# Design review: a minibinder for a RelE/ParE family toxin

The target is a type II toxin-antitoxin system RelE/ParE family toxin from Pseudomonadota.

Target sequence: MRIEWSDEAQLDLVDIQSWIEQSNPRAAETLRAAIASGVGRLSQAPHAFPQGRVVGTREYVVHPNYILIYSIDATVVTVLRLLHARRQYP

Starting binder sequence: SLSPEEARERERLKRELHRFFRKVESLIRSPKLNKKKRKKLRAEVKKAYKEFQKKGVLSDGDFFYFDILINYLR

This is the structural model for those sequences.
């Protein structure tokens, strides 16, 4: 399935990467590799992950400390948020 | 040793990645970035480009991230 990223999710990724890169560039590299791989899995099996805390969303723990919040609509999967696991959500 | 087909595909990929890095560099001055973020992202891009020059490839994670960054900054 086709993957799109909301504006909010794009900003989430940029902010998280910029924050981690400052003190731990290797961890930033590892995280974006994990997310890229996880988005590939999401494209192949979008229904494989649990339904989320918000109705109409699903949650994929793409890394021990990070969760992708996404929705499925017909032919498109939309990544809605990328959140640190300890961040308050919704 | 690469076959002629593999060598041509690798050369095409190199040209695409050079164009990709030039696009990222042109967007680094986006008003969406403050001075601190711009400096950090410039360092990230420079490091990735250096690795690309050495290896002839860009990691999947870096390609993915910089593609998102381009979309965000435009």
């Amino acid at each position: 399935m086709r993957i799109e990223w909301s504006d909010e999710a794009q900003l989430d990724l940029v902010d998280i990467q910029s924050w981690i890169e400052q003190s731990n560039p290797r961890a930033a590299e590892t995280l974006r590799a994990a997310i890229a791989s996880g988005v590939g899995r999401l494209s192949q099996a979008p229904h494989a992950f649990p339904q989320g805390r918000v109705v109409g969303t699903r949650e994929y723990v793409v890394h021990p400390n990070y969760i992708l919040i996404y929705s499925i609509d017909a032919t498109v999967v939309t990544v809605l948020r990328l959140l640190h696991a300890r961040r308050q959500y919704p | 040793s690469l076959s002629p087909e593999e060598a041509r595909e690798r050369e095409r990929l190199k040209r695409e990645l050079h164009r990709f890095f030039r696009k990222v560099e042109s967007l680094i001055r986006s008003p969406k970035l403050n001075k601190k973020k711009r400096k950090k992202l410039r360092a990230e891009v420079k490091k990735a480009y250096k690795e690309f020059q050495k290896k002839g490839v860009l990691s999947d994670g870096d390609f993915f991230y910089f593609d998102i960054l381009i979309n965000y900054l435009r």

The structures and effects discussed here were all computed by a structural model, not measured; they are likely, but nobody has verified them.

## The hydrophobic patch facing helix 3

The first round tested F64L. In the starting design, F64 sat on the binder's helix 3 and its ring lay against the target's W5, L13, I35, A36 and V39. There was reason to expect that F64L made binding to the target weaker, by a plain margin in the predictions. L64 kept only I35 and A36. The likely reason is size: leucine is smaller than phenylalanine and has no aromatic ring, so it probably covered less of this greasy patch. The starting design remained the incumbent.

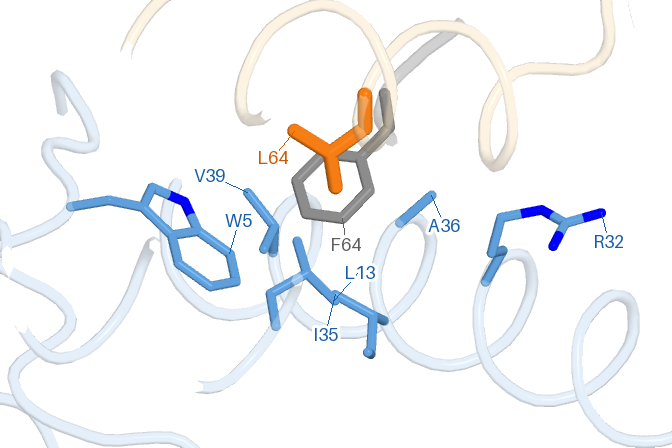
Close-up of F64L, with the old side chain gray, the new one orange and target residues W5, L13, R32, I35, A36 and V39 blue. Here and below, any dashes link polar atoms that lie close in one sampled model; a bond that most other predictions lack is treated as absent in the text.

The next round paired E44K with I68V. E44, on helix 2, rested against the target's E21, while I68, on helix 3, filled space beside W5, Q10 and L13. Following these substitutions, the binder was predicted to bind the target far more weakly. The model could not place the variant reliably, so there were no new contacts to read. Valine is slightly smaller than isoleucine and may have filled the patch less well, but the round could not separate the two changes. Neither was kept.

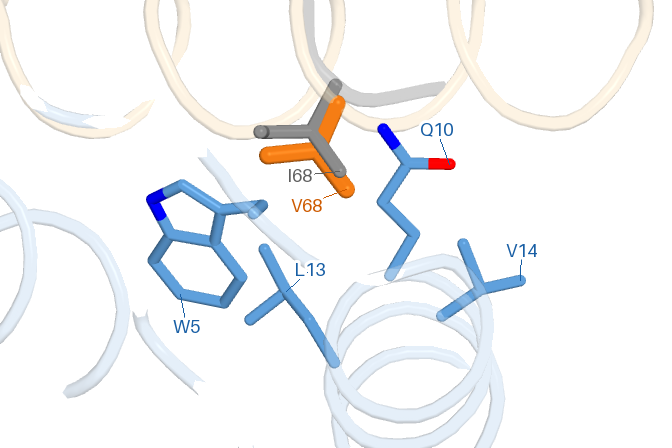
Close-up of I68V laid onto the earlier design's pose, near target residues W5, Q10, L13 and V14.

## Helix 2 beside D15

This round joined V24I to K37R. V24, on helix 1, had no steady contact with the target; K37, on helix 2, formed a salt bridge with the target's D15. For binding to the target, the pair was predicted to be beneficial, by a plain margin. I24 still had no steady contact. R37 kept the salt bridge and also lay against L11, while K40 gained a contact with S18 and L69 lost one with V14. Arginine's larger charged head may have helped by covering more surface, though this round alone could not assign the gain to either change. Both substitutions were carried forward in a new incumbent.

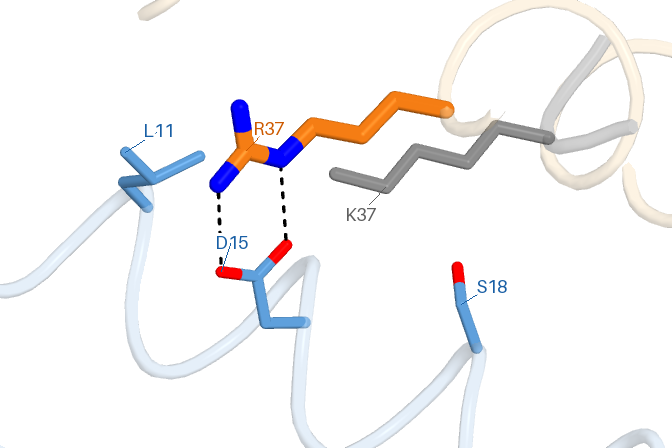
Close-up of K37R beside target residues L11, D15 and S18.

## Helix 3 across the middle of the site

Y65M came next. Y65 lay across the target's L13, V14, Q17 and R32, a mix of greasy and polar neighbors. Under Y65M, the predicted affinity of this binder moved sharply downward. The model offered no trustworthy placement for M65. Methionine is flexible and greasy but lacks tyrosine's ring and hydroxyl, which probably suited this mixed surface better. The incumbent stood.

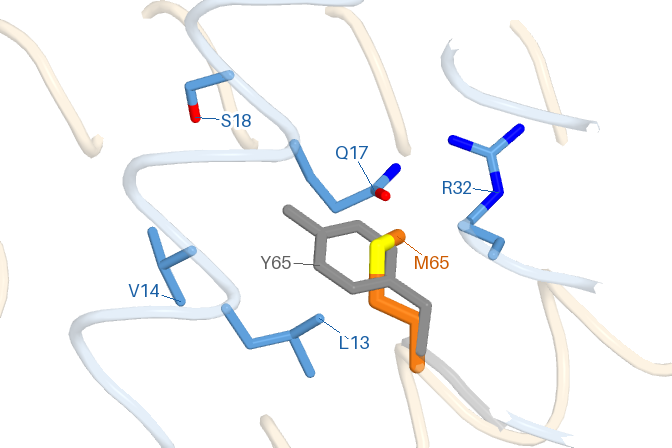
Close-up of Y65M among target residues L13, V14, Q17, S18 and R32.

Y65L tested the same position, again replacing the tyrosine that touched L13, V14, Q17 and R32. Predicted binding after Y65L was far worse than that of the incumbent. Once more the complex could not be placed with confidence. Leucine, like methionine, has neither a ring nor a polar end, so the same inference covers both results. Y65 was retained.

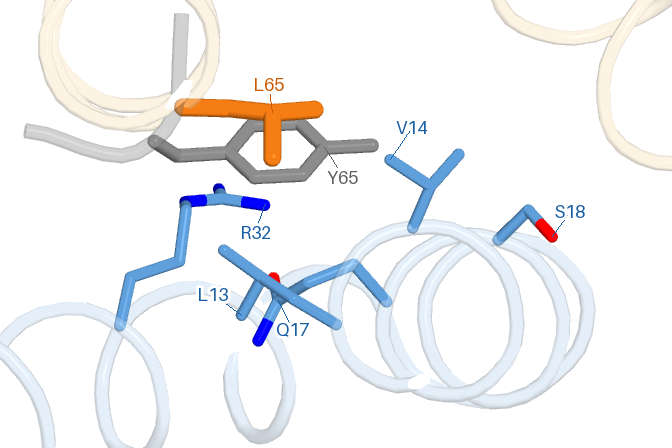
Close-up of Y65L among target residues L13, V14, Q17, S18 and R32.

F64V and I68N were then introduced together. F64 still covered W5, L13, I35, A36 and V39, and I68 still sat against W5, Q10 and L13. Introducing the pair into the binder lowered its predicted affinity for the target by a large margin, and no dependable pose emerged. A smaller side chain at 64 and a polar one at 68 would both be expected to weaken greasy packing, but their shares could not be told apart. The incumbent was unchanged.

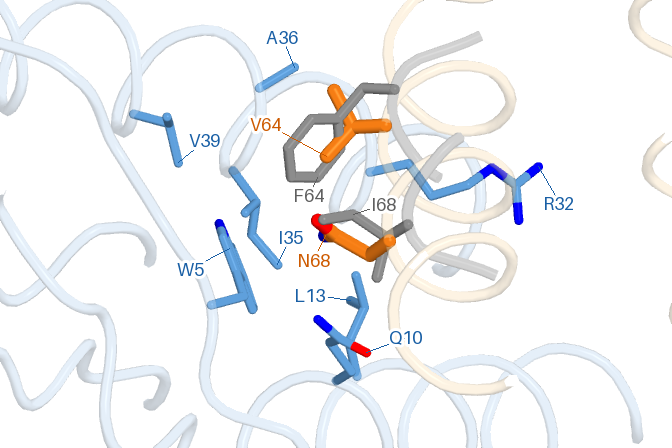
Close-up of F64V and I68N laid onto the earlier design's pose, near target residues W5, Q10, L13, R32, I35, A36 and V39.

N71E moved farther along helix 3, where N71 made only marginal contact with the target's Q10. There was reason to expect that N71E made binding much weaker, according to the predictions. The model gave no reliable arrangement for E71. The substitution added a negative charge, but the loss of so slight a contact does not explain so large a drop. N71 stayed.

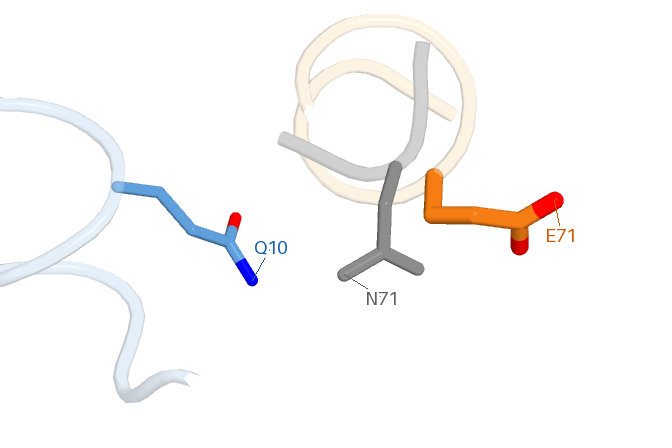
Close-up of N71E laid onto the earlier design's pose, near target residue Q10.

I68V was now tried alone, replacing the isoleucine that touched W5, Q10 and L13. Following I68V, this binder was predicted to bind the target far more weakly. V68 kept Q10 and L13 but lost W5, and E44 on helix 2 let go of E21. Valine's smaller side chain plausibly left the patch near W5 underfilled, although the size of the drop seems large for such modest changes in contact. The incumbent kept I68.

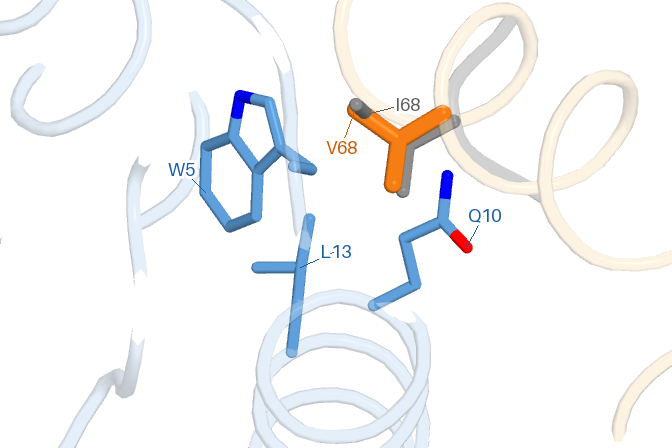
Close-up of I68V beside target residues W5, Q10 and L13.

## Helix 2 beside S18 and E21

K47R altered a helix 2 lysine that formed a salt bridge with the target's E21. For binding to the target, K47R was predicted to be inconsequential. R47 preserved the salt bridge and also rested against E21. Both side chains are positively charged, which probably explains why the exchange mattered so little. With no predicted gain, K47 remained in the incumbent.

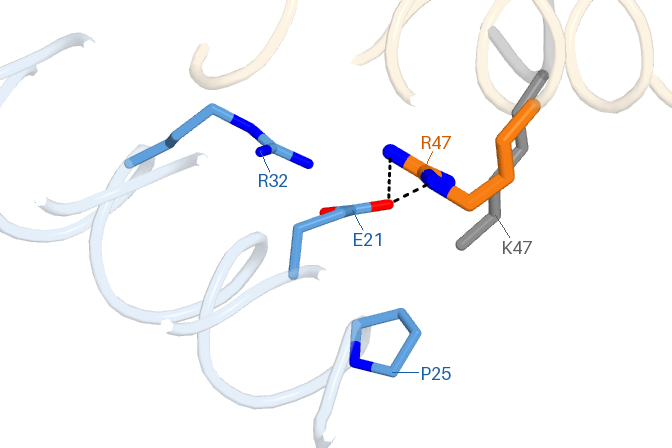
Close-up of K47R beside target residues E21, P25 and R32.

The next substitution was E44F, also on helix 2. By this stage E44 was hydrogen-bonded to the target's S18 and lay against both S18 and E21. Under E44F, the predicted affinity of this binder moved plainly upward. F44 gave up S18 but covered Q17, E21 and R32, and Y72 on helix 3 gained contact with D7. A likely reason is that a broad, neutral ring replaced a negative charge sitting next to acidic E21. E44F was carried forward, joining V24I and K37R in the incumbent.

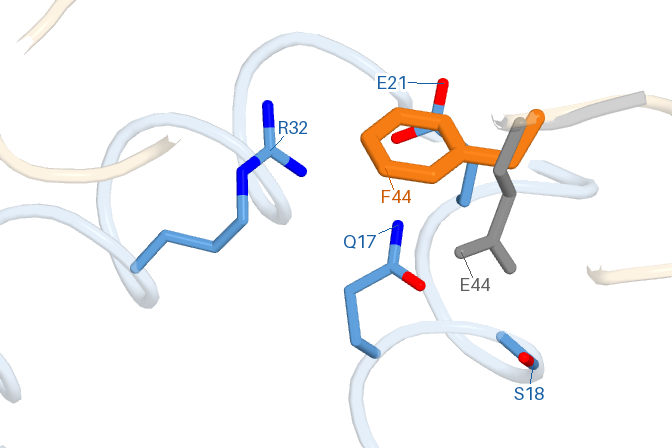
Close-up of E44F beside target residues Q17, S18, E21 and R32.

## Q22 and the far end of helix 3

K40F and Y72L were tested together. K40, on helix 2, touched the target's S18 and Q22 and hydrogen-bonded to Q22. Y72, near the end of helix 3, covered D7, Q10 and L11, while its backbone hydrogen-bonded to Q10. Predicted binding after the two substitutions was far worse than that of the incumbent. F40 shifted to Q17, S18 and E21, and F44 lost Q17; L72 retained the contacts and backbone hydrogen bond of the old tyrosine. Phenylalanine cannot replace lysine's hydrogen bond to Q22, which may have contributed, but the round did not isolate either change. Both were dropped.

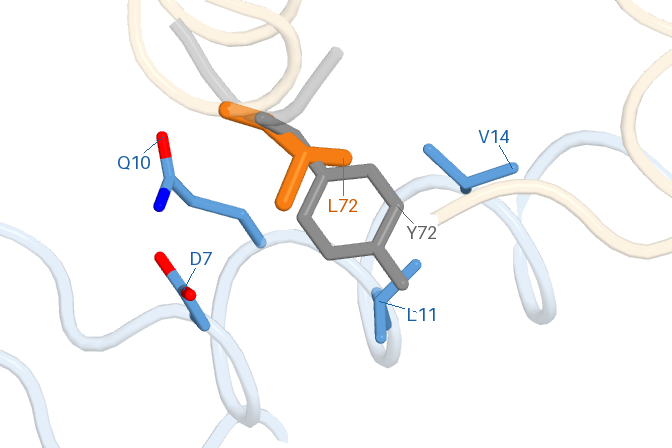
Close-up of Y72L beside target residues D7, Q10, L11 and V14.

N34T was combined with F64L. N34 sat in a loop without steady target contact, while F64 still spanned W5, L13, I35, A36 and V39. Introducing both into the binder lowered its predicted affinity for the target by a plain margin. T34 also made no steady contact. L64 held I35, A36 and V39 but lost W5 and L13, and Y72 lost D7. The smaller, non-aromatic leucine again probably covered the patch less fully, though a share for N34T could not be excluded. The incumbent held.

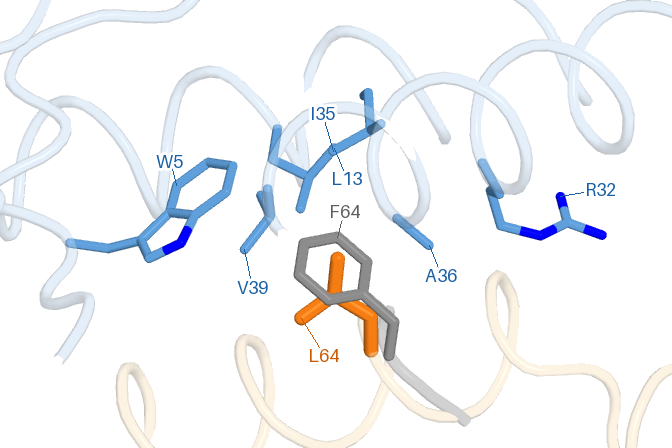
Close-up of F64L beside target residues W5, L13, R32, I35, A36 and V39.

Y72R replaced the tyrosine that covered D7, Q10 and L11 and whose backbone bonded to Q10. There was reason to expect that Y72R made binding much weaker, on the model's evidence. R72 hydrogen-bonded to the backbone of the target's W5 and still touched Q10, but it lost D7, L11 and the backbone bond. Elsewhere, K32 reached D7, and R37 and L69 reached V14, while K40 lost Q22, L41 lost V14 and F64 lost W5. A charged, non-aromatic side chain was probably a poor replacement for a ring against L11. Y72 was kept.

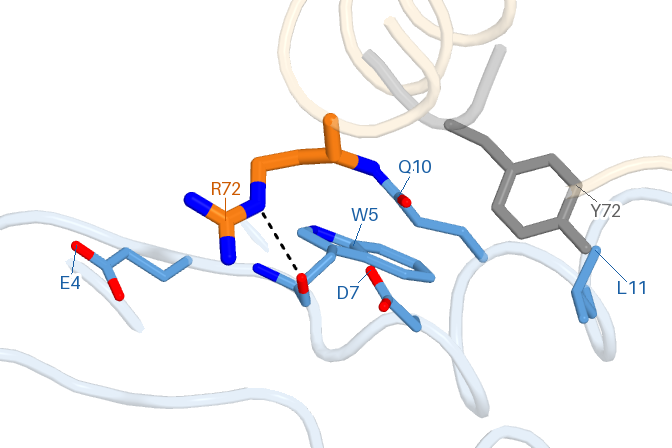
Close-up of Y72R beside target residues E4, W5, D7, Q10 and L11.

## The charged partners D15 and R32

R37Q altered the helix 2 arginine that touched L11 and formed a salt bridge with the target's D15. Following R37Q, this binder was predicted to bind the target far more weakly, and the model found no convincing placement. Glutamine is neutral, so it could not maintain the salt bridge, a likely part of the loss. The incumbent retained R37.

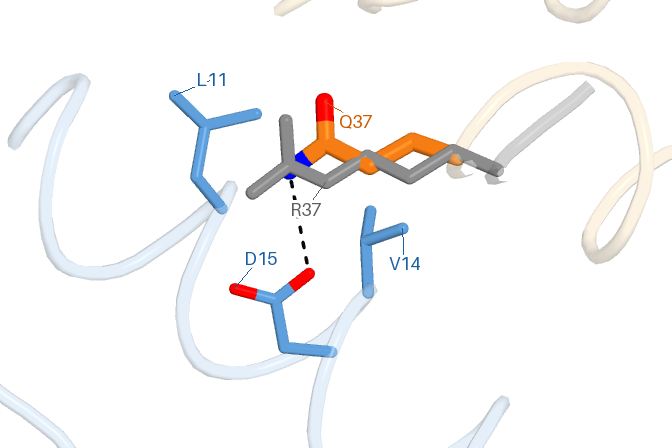
Close-up of R37Q beside target residues L11, V14 and D15.

R37Q then appeared with F64L, removing both the arginine at L11 and D15 and the phenylalanine across W5, L13, I35, A36 and V39. For binding to the target, this pair was predicted to be harmful, by a large margin. The binder shifted on the target: Q37 touched V55, and L64 touched L83, R87 and Y89. K40 lost its hydrogen bond to Q22, L41 lost V14 and F44 lost Q17. Losing a charge and an aromatic ring together may have loosened the original arrangement, but the two effects could not be separated. Neither change was adopted.

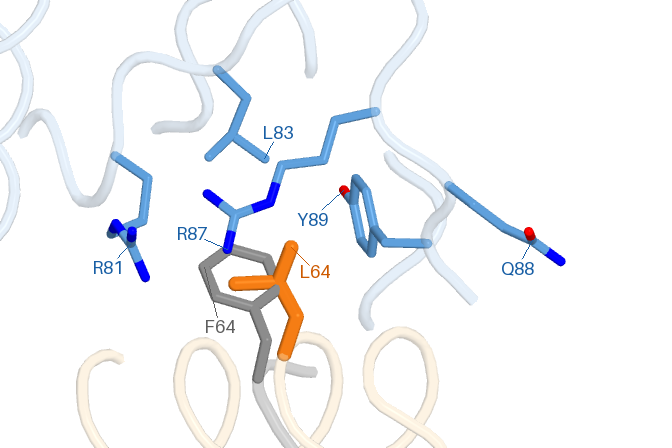
Close-up of F64L, with the old binder laid onto the new pose, near target residues R81, L83, R87, Q88 and Y89.

D62N changed the start of helix 3, where D62 formed a salt bridge with the target's R32. Under D62N, the predicted affinity of this binder moved plainly downward. N62 still hydrogen-bonded to R32, but asparagine has no negative charge to pair with arginine's positive one, which likely accounts for the loss. D62 remained.

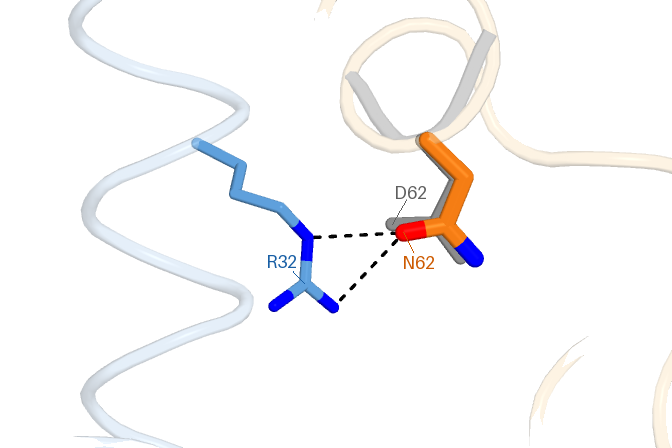
Close-up of D62N beside target residue R32.

R37K returned to the arginine that joined contact with L11 to a salt bridge with D15. Predicted binding after R37K was far worse than that of the incumbent. K37 kept the salt bridge but lost L11; L41 also lost V14, F44 lost Q17 and Y72 lost D7. Charge alone therefore seemed insufficient here, and arginine's larger head probably supplied useful packing as well. The incumbent was unchanged.

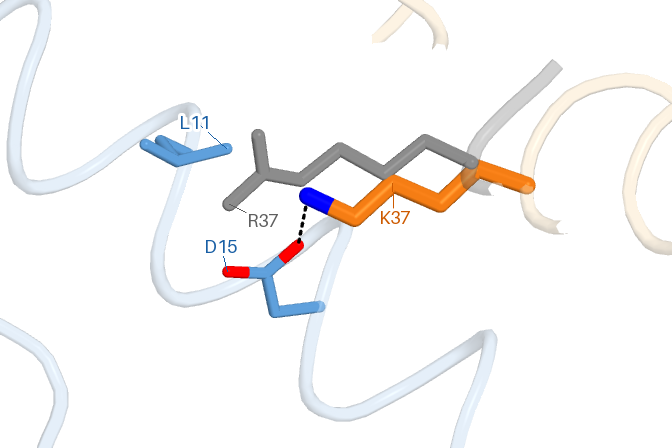
Close-up of R37K beside target residues L11 and D15.

## The finished design

The best design overall carried V24I, K37R and E44F, and its predicted binding was far better than that of the starting binder.

Final binder sequence: SLSPEEARERERLKRELHRFFRKIESLIRSPKLNKKRRKKLRAFVKKAYKEFQKKGVLSDGDFFYFDILINYLR

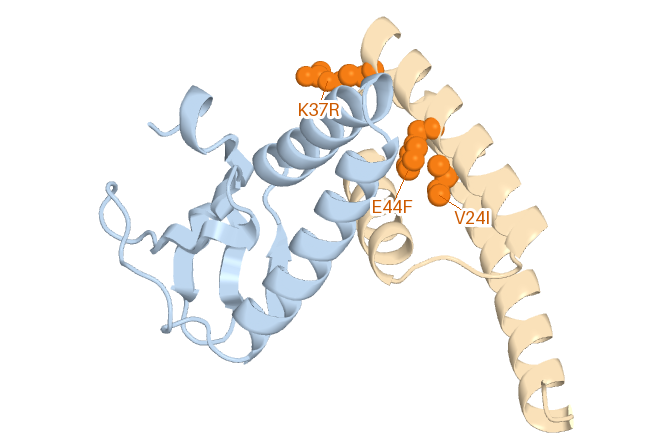
The whole final complex, with the target pale blue, the binder pale orange and the side chains that differ from the start shown as orange spheres.

## What this target wants from a binder

The predictions favor a large aromatic at 64 to cover W5, L13, I35, A36 and V39, with isoleucine beside it at 68. Leucine at 64 and valine at 68 both fell short when tested alone. At 65, they favor tyrosine, whose ring and polar end suit the mixed surface of L13, Q17 and R32; purely greasy replacements fared badly. Tyrosine is also favored at 72, where arginine did poorly; leucine was tested there only alongside K40F, so its own effect is uncertain.

On helix 2, the predictions favor arginine at 37, combining a positive charge for D15 with cover over L11. They also favor phenylalanine at 44, and a positive charge at 47 facing E21, where lysine and arginine seemed interchangeable. Lysine at 40 has a plausible role at Q22, but no round isolated it. At 62, a true negative charge for R32 is favored over a neutral look-alike.

What to avoid, on this evidence, is trimming the greasy core, neutralizing the charges that face D15 and R32, or placing glutamate at 71, although the contacts leave that last result unexplained. V24I is part of the best design, but its separate contribution remains unknown.